The target is a carrier domain-containing protein from Streptomycetaceae.

Target sequence: MDTPTLEGEIREFVLATVIDEMSLLTSRDGITDESPVTVEGLELDSLSLIELTLRLESRFGVEIPDADIEPLASLNLGQLVAEVARRGAKA

Starting antibody Fv, with its heavy chain (HC) and light chain (LC) each numbered sequentially: VH: EVQLVESGGGLVKPGGSLRLSCAASGFTFDDDLMHWVRQTPEKRLEWVATIFYDGSRKYFPDSVKGRFTISRDNAKNSLYLQMNSLRAEDTAVYYCARYSLYKKEDAGLELYVWGQGTTVTVSS VL: DIVMTQTPLSLSVTPGQPASISCKSSQRLELGNGKPRLNWYLQKPGQSPQLLIYYVSNRASGVPDRFSGSGSGTDFTLKISRVEAEDVGVYYCMQGSHIPLTFGGGTKVEIK

Folding the sequences together gives this model.
Amino acid sequence: MDTPTLEGEIREFVLATVIDEMSLLTSRDGITDESPVTVEGLELDSLSLIELTLRLESRFGVEIPDADIEPLASLNLGQLVAEVARRGAKA
Amino acid sequence: EVQLVESGGGLVKPGGSLRLSCAASGFTFDDDLMHWVRQTPEKRLEWVATIFYDGSRKYFPDSVKGRFTISRDNAKNSLYLQMNSLRAEDTAVYYCARYSLYKKEDAGLELYVWGQGTTVTVSS
Amino acid sequence: DIVMTQTPLSLSVTPGQPASISCKSSQRLELGNGKPRLNWYLQKPGQSPQLLIYYVSNRASGVPDRFSGSGSGTDFTLKISRVEAEDVGVYYCMQGSHIPLTFGGGTKVEIK
């Protein structure tokens, strides 16, 4: 079948984390790359966003310093995925 | 049974230092966020510090930032608060507390479990 | 910082009467599954705070059903349908959705 793209793997990890691990959402219904990271999108708050970034660092080998976490709150899903990839994420 | 037991409080002069300890038992310590919360003599509750599971992220309010350090030893199920440059307004009962992001509904689980507290008095 | 404002500051209640405590946040708290991390704690005399209600309306284990929580947005309420002597103490709301974590100023409940 199709080979997963790096951004595809990051997106799947984010959604699985938010849905299956954090229970912030019950399903993917209505979620697109335009969905905000926080309210009315993935519903991450300050603590859960920090937790997500720790998991992303571990899973993809990226570095997201503390000072860079708060700006992530203003992104949508597509922008978050692109930012993780830009930081050198590895599958 | 979940227990959190604080120790290390005492009387200290302004500018002094103290190190508080919290011994945790009855739960998987390395899965949870841990906090320090203090209660002032006026009975106000104030968050003081948060540390994430692996100790890589630590957060403080401006009132203590730069003076307090939080740490954990997951092998010993222990949480610590190092308090330096203490001021009179740091006088409080200090509680360690547990908070778990992974539990969305669970009657009787310790979403926020508090210890019994240790008293810090900063006075000349 | 999100300011949590509790009213009233104190209640004096005849046993068996209802009590209601308001907690208002300086900004909307709703997240995720429709319920923010808005908790209620009771500190009985001489004790540490103990959890009563989490996620707005869920009772912690062992908390009697005379305690109920409700609310959304910026307005949250704790109700005690019939106050008993063991309910005496200071009640605090707290929001845990945003750093810094912030508490209400407390509501002292006494028996008249």

All structures and binding changes here are computational predictions, not laboratory measurements.

## Round 1

Carrying HC Y53L and S56N, the binder is predicted to bind about as well as the baseline, which is the starting design. HC Tyr53 rests against target Glu51, which leucine only grazes. HC Ser56 brushes target Leu54, while asparagine finds no steady partner. Neither original contact seems essential, but the edits bring no gain and are not kept.

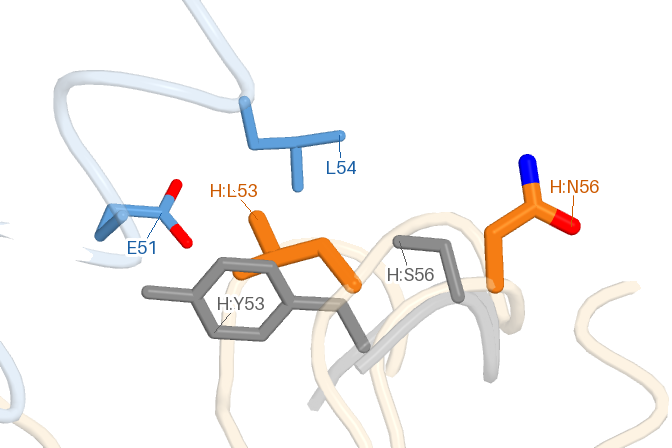
HC Y53L and S56N beside target Glu51 and Leu54, with old side chains gray, new ones orange and target residues blue. Only one of the repeated predictions is pictured each time, with dashes for its possible hydrogen bonds; only those that persist from model to model count as bonds in the text.

## Round 2

Relative to the baseline, HC L33Y and Y102R weaken the predicted association. HC Leu33 just reaches target Leu47, while HC Tyr102 lies against target Glu21 and Glu51 and hydrogen-bonds to Arg55. Arginine might be repelled by that positive partner, but the variant cannot be placed reliably on the target, and either edit could be responsible. The baseline stands.

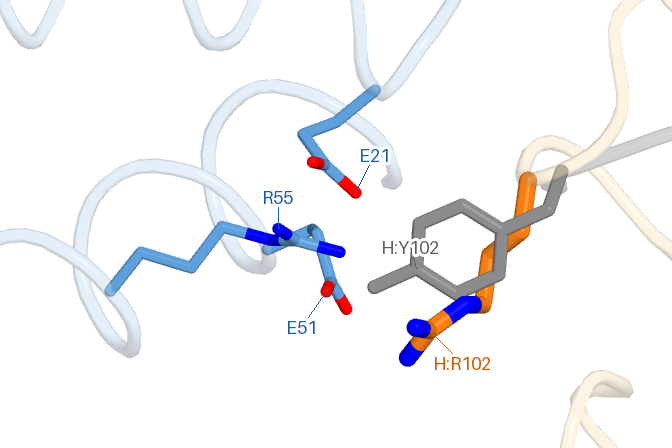
HC Y102R with target Glu21, Glu51 and Arg55.

## Round 3

According to the model, LC S97R likely has little effect on binding. Arginine keeps the backbone hydrogen bond that LC Ser97 makes with target Ser46. It adds a salt bridge and a hydrogen bond to target Glu43, and packs against Glu43 and Asp45. Among other shifts, HC Tyr53 and HC Tyr99 lose their packing, which may offset these gains. The edit is dropped.

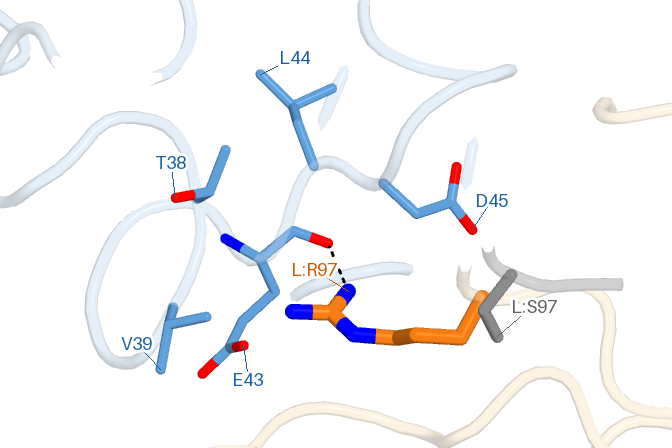
LC S97R with target Glu43, Leu44 and Asp45.

## Round 4

With HC F52Y and LC L31K, the binder is predicted to bind less well than the baseline. HC Phe52 sits against target Ile50, Glu51 and Leu54, a largely nonpolar surface where an added hydroxyl could be costly to bury. LC Leu31 only skims target Val39, Glu43 and Leu44. The variant's binding geometry is too uncertain to test that explanation, and neither edit is kept.

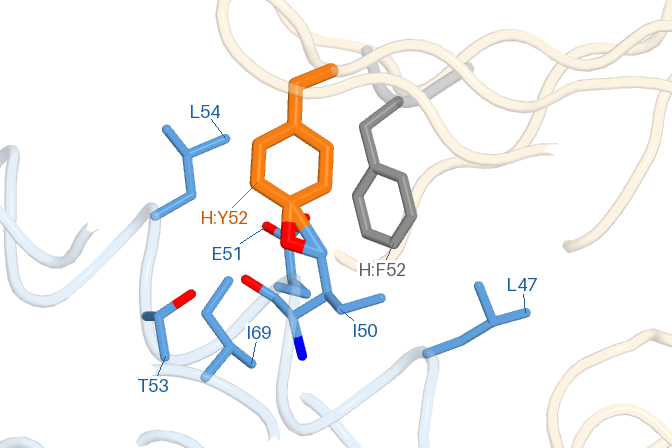
HC F52Y among target Leu47, Ile50, Glu51 and Leu54.

## Round 5

Against the baseline, HC Y59G, HC L101Y and LC N33H weaken the modelled association. Glycine removes the HC Tyr59 ring, which contacts target Ile50 and Asp66, along with its hydrogen bond to Asp66. Tyrosine adds bulk where HC Leu101 meets target Leu47 and Glu51, while LC Asn33 has no stable contact to lose. Either HC edit could plausibly do harm, but no dependable structure emerges. All three are discarded.

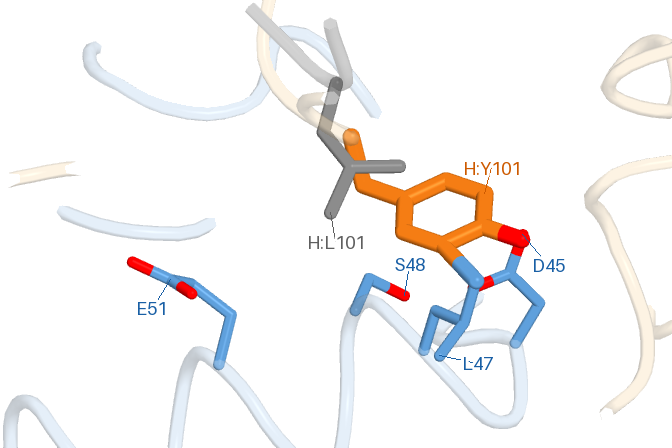
HC L101Y with target Asp45, Leu47, Ser48 and Glu51.

## Round 6

The model suggests that HC R57S with LC G96S likely diminishes binding. HC Arg57 forms salt bridges with target Glu57 and Asp66, hydrogen-bonds to the Ile64 backbone and leans on Leu54. Serine has neither the charge nor the reach to do the same. LC Gly96 lies near target Asp45 and Leu47, and with the variant's placement unresolved, its edit may also contribute. The baseline is unchanged.

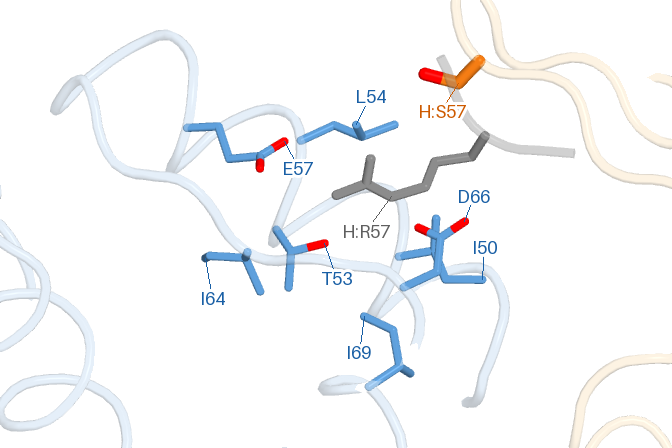
HC R57S with target Leu54, Glu57, Ile64 and Asp66.

## Round 7

Carrying HC Y102D and LC G96W, the binder falls below the baseline in predicted binding. Aspartate puts a negative charge where the HC Tyr102 ring meets target Glu21 and Glu51, and tryptophan brings a large ring close to target Asp45 and Leu47. Repulsion and crowding are both possible, although the model settles on no trustworthy arrangement. Both edits are dropped.

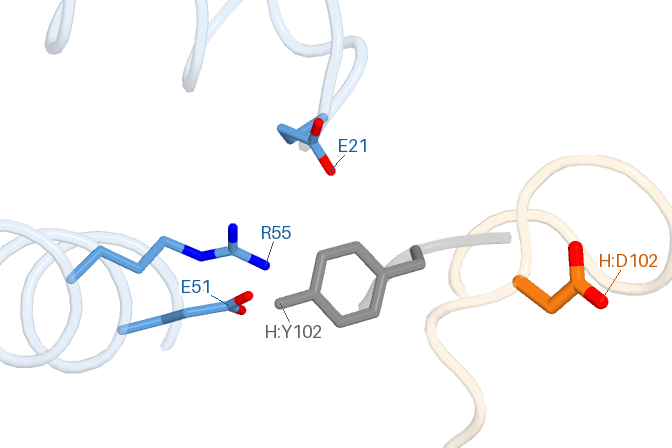
HC Y102D, laid onto the earlier design's pose, with target Glu21, Glu51 and Arg55.

## Round 8

Relative to the baseline, LC H98W strengthens the predicted association. LC His98 makes only glancing contact with target Ser46, whereas tryptophan spreads across Val39, Asp45 and Ser46. Next door, LC Ile99 gains a backbone hydrogen bond to target Ser46. The larger ring probably covers a stretch of the target loop that histidine cannot span. As the only edit, it takes the credit and enters the baseline.

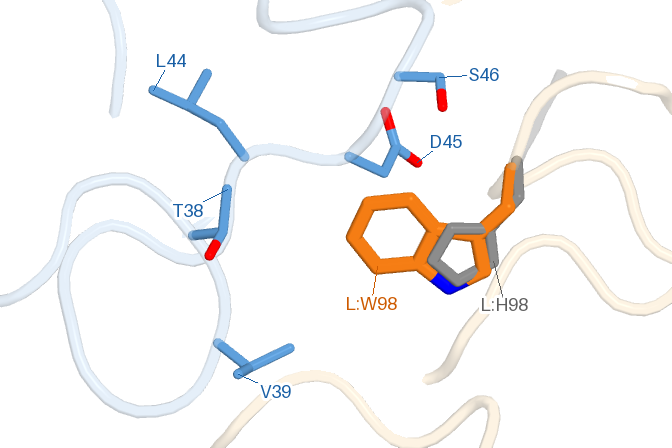
LC H98W against target Val39, Asp45 and Ser46.

## Round 9

By the model's account, HC K103P with LC E30L likely enhances binding. LC Glu30 scarcely reaches target Val39, while leucine packs against it and removes a negative charge near an acidic loop. Proline gives up the faint contact of HC Lys103 with target Ser23 and may stiffen its own loop. LC Trp98 loses its packing on target Ser46. The two edits' contributions cannot be separated, and both join the baseline.

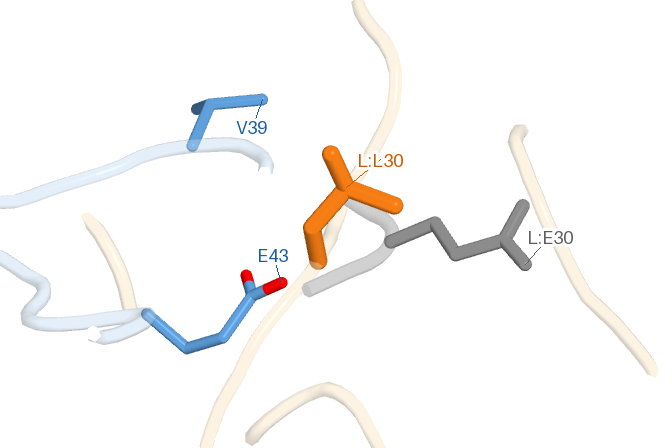
LC E30L beside target Val39 and Glu43.

## Round 10

With HC Y53N, LC L31H and LC I99H, predicted binding is greatly impaired relative to the baseline. Asparagine loses the packing and hydrogen bond that HC Tyr53 now makes with target Glu51. LC His31 keeps contact with target Glu43 and adds a backbone hydrogen bond. LC His99 holds target Ser46 but lacks isoleucine's contact with Leu47, and LC Ser97 loses its packing on target Asp45 and its backbone pairing with Ser46. Disturbance around LC Ser97 and Ile99 may outweigh new contacts made by HC Tyr102. None of the edits is kept.

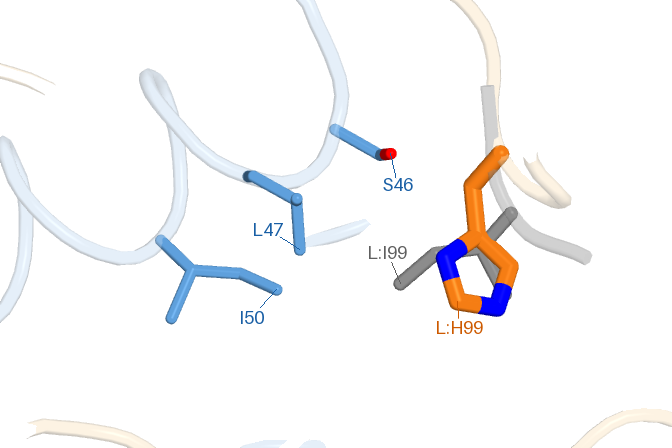
LC I99H with target Ser46, Leu47 and Ile50.

## Round 11

Compared with the baseline, HC S56V, R57S and L101H sharply weaken the computed association. HC Arg57 now lies along target Ile50, Leu54 and Ile69, hydrogen-bonds to Thr53 and the Ile64 backbone, and forms a salt bridge with Glu57. Serine retains only the Leu54 contact, while HC Val56 loses the light touch that HC Ser56 has there. HC His101 keeps leucine's partners, adding contact with target Ser48 and a hydrogen bond to Glu51. The lost arginine network is the likeliest cause, though it is not isolated. The baseline stands.

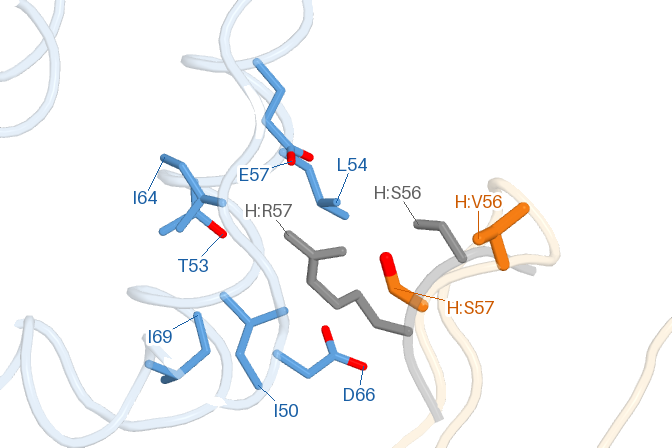
HC R57S and S56V with target Ile50, Thr53, Leu54, Glu57 and Ile64.

## Round 12

According to the model, HC R57Y, LC L31Y and LC G96K together likely diminish binding. HC Tyr57 preserves arginine's nonpolar contacts and hydrogen-bonds to target Asp66, but cannot form the salt bridge with target Glu57. LC Tyr31 adds a backbone hydrogen bond to target Glu43, and LC Lys96 only grazes target Asp45. Packing may be an incomplete substitute for arginine's charge. The edits are discarded.

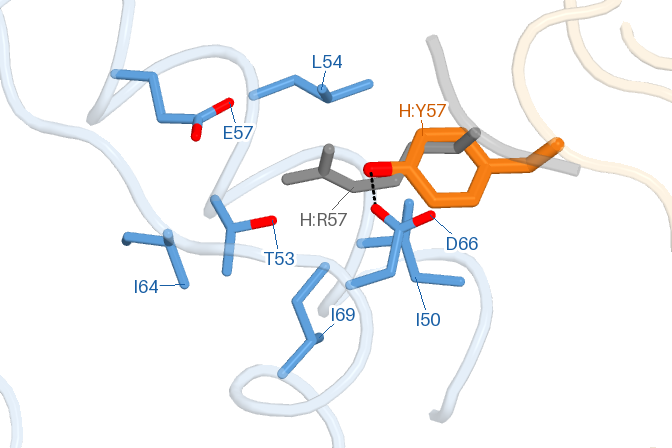
HC R57Y with target Ile50, Leu54, Glu57, Asp66 and Ile69.

## Round 13

Carrying HC R57Y and LC N33I, the binder is expected to bind far less well than the baseline. Tyrosine again covers the nonpolar patch, this time hydrogen-bonding to the target Ile64 backbone, but the links to target Thr53 and Glu57 are gone. LC Ile33 still touches target Ser23, without asparagine's backbone hydrogen bond. The missing salt bridge is common to both tyrosine variants, which suggests that it matters. Neither edit is kept.

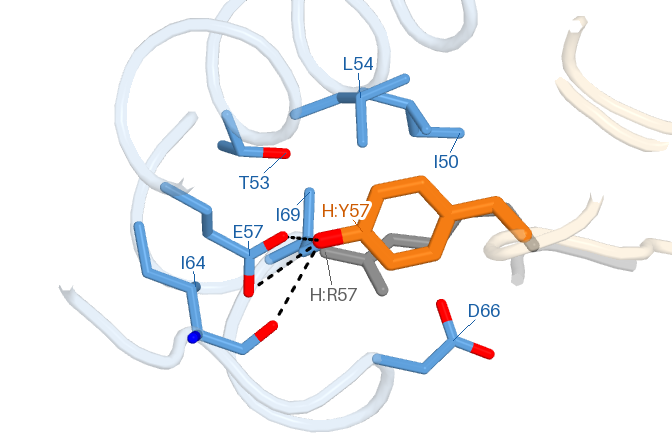
HC R57Y with target Thr53, Leu54, Glu57 and Ile64.

## Round 14

Relative to the baseline, HC Y53Q, HC Y102F and LC L31G strengthen the modelled association. HC Tyr102 by now rests on target Met22 and Ser48 with no hydrogen bond to the target, so its hydroxyl may be dispensable. Phenylalanine keeps both contacts and adds target Glu51. HC Gln53 largely lets go of target Glu51, as LC Gly31 does of target Glu43. Meanwhile LC Arg28 gains a salt bridge with target Glu40, perhaps because glycine lets its loop adjust. No single edit can be credited, and all three enter the baseline.

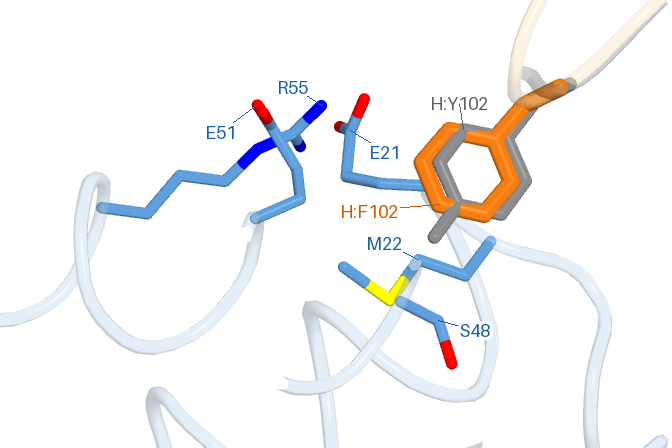
HC Y102F with target Met22, Ser48 and Glu51.

## Round 15

The model indicates that LC I99Y likely leaves binding about the same. Tyrosine keeps isoleucine's packing and backbone hydrogen bond at target Ser46 but loses Leu47. That contact thus seems expendable, and its loss alone probably does not explain round 10. The baseline keeps isoleucine.

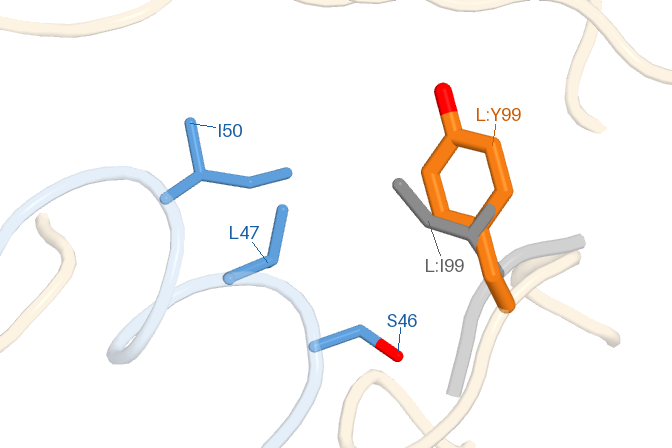
LC I99Y with target Ser46, Leu47 and Ile50.

## Round 16

With HC L101H and LC W98Y, predicted binding falls far below the baseline. HC His101 stays on target Leu47 but loses Glu51. LC Trp98 now covers target Thr38 and Asp45, whereas tyrosine merely brushes Ser46. The hydrogen bond from HC Arg57 to target Thr53 and the LC Arg28 salt bridge also disappear. This fits the value of tryptophan seen in round 8, though histidine may share the blame. Both edits are dropped.

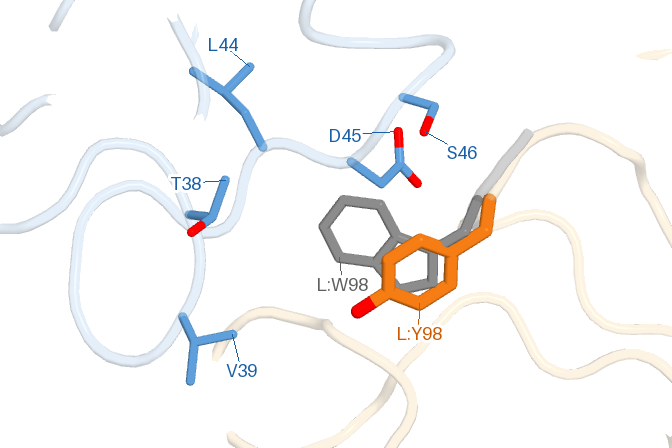
LC W98Y with target Thr38, Asp45 and Ser46.

## Round 17

Against the baseline, HC Y99V, LC L30E and LC R37S greatly weaken the predicted association. Valine loses the contact of HC Tyr99 with target Leu47, and serine loses the packing and salt bridge of LC Arg37 with target Asp45. Glutamate returns a negative charge beside target Glu43, in the loop that LC Leu30 lightly touches, and LC Arg28 parts from target Glu40. A poorer charge match and lost packing probably outweigh the polar contacts gained elsewhere. The baseline stands.

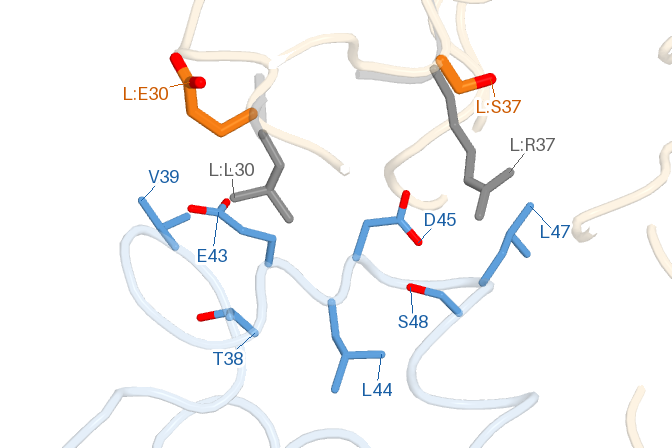
LC L30E and R37S with target Val39, Glu43, Asp45 and Leu47.

## What the predictions favor

The best design is the baseline from round 14, carrying HC Y53Q, Y102F and K103P with LC E30L, L31G and H98W. It is predicted to bind far better than the starting design, and its interface is modelled with confidence.

Final sequence: VH: EVQLVESGGGLVKPGGSLRLSCAASGFTFDDDLMHWVRQTPEKRLEWVATIFQDGSRKYFPDSVKGRFTISRDNAKNSLYLQMNSLRAEDTAVYYCARYSLFPKEDAGLELYVWGQGTTVTVSS VL: DIVMTQTPLSLSVTPGQPASISCKSSQRLLGGNGKPRLNWYLQKPGQSPQLLIYYVSNRASGVPDRFSGSGSGTDFTLKISRVEAEDVGVYYCMQGSWIPLTFGGGTKVEIK

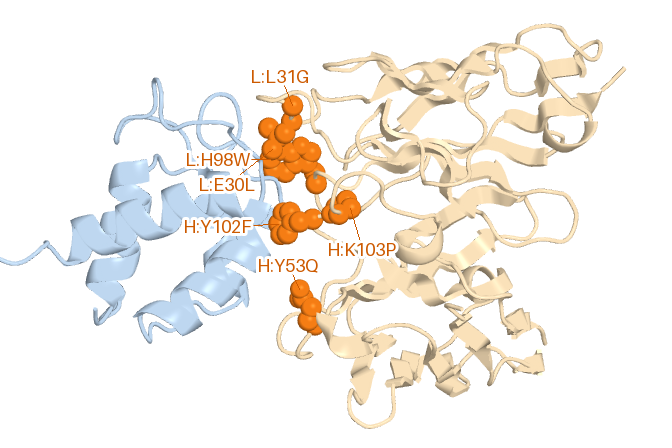
The final complex, with the target pale blue, the binder pale orange and side chains that differ from the start as orange spheres.

On the target's helical surface, the predictions favor nonpolar packing bordered by polar anchors. HC Phe52, Tyr99 and Leu101 gather around target Leu47, and HC Tyr59 spans target Ile50 and Asp66. HC Arg57 combines a long chain for packing with a positive tip for target Glu57, and every variant replacing it fares worse. At HC position 102, an uncharged aromatic ring appears preferable to either charge.

Along the target's acidic loop, they favor tryptophan at LC position 98, the only improvement traced to a single edit. Around it, LC Arg28 and Arg37 pair with target Glu40 and Asp45, while the backbones of LC Ser97 and Ile99 hold target Ser46. Although the evidence comes mostly from combined edits, the predictions argue against placing negative charge near this loop, shortening the anchoring arginines or shrinking the tryptophan.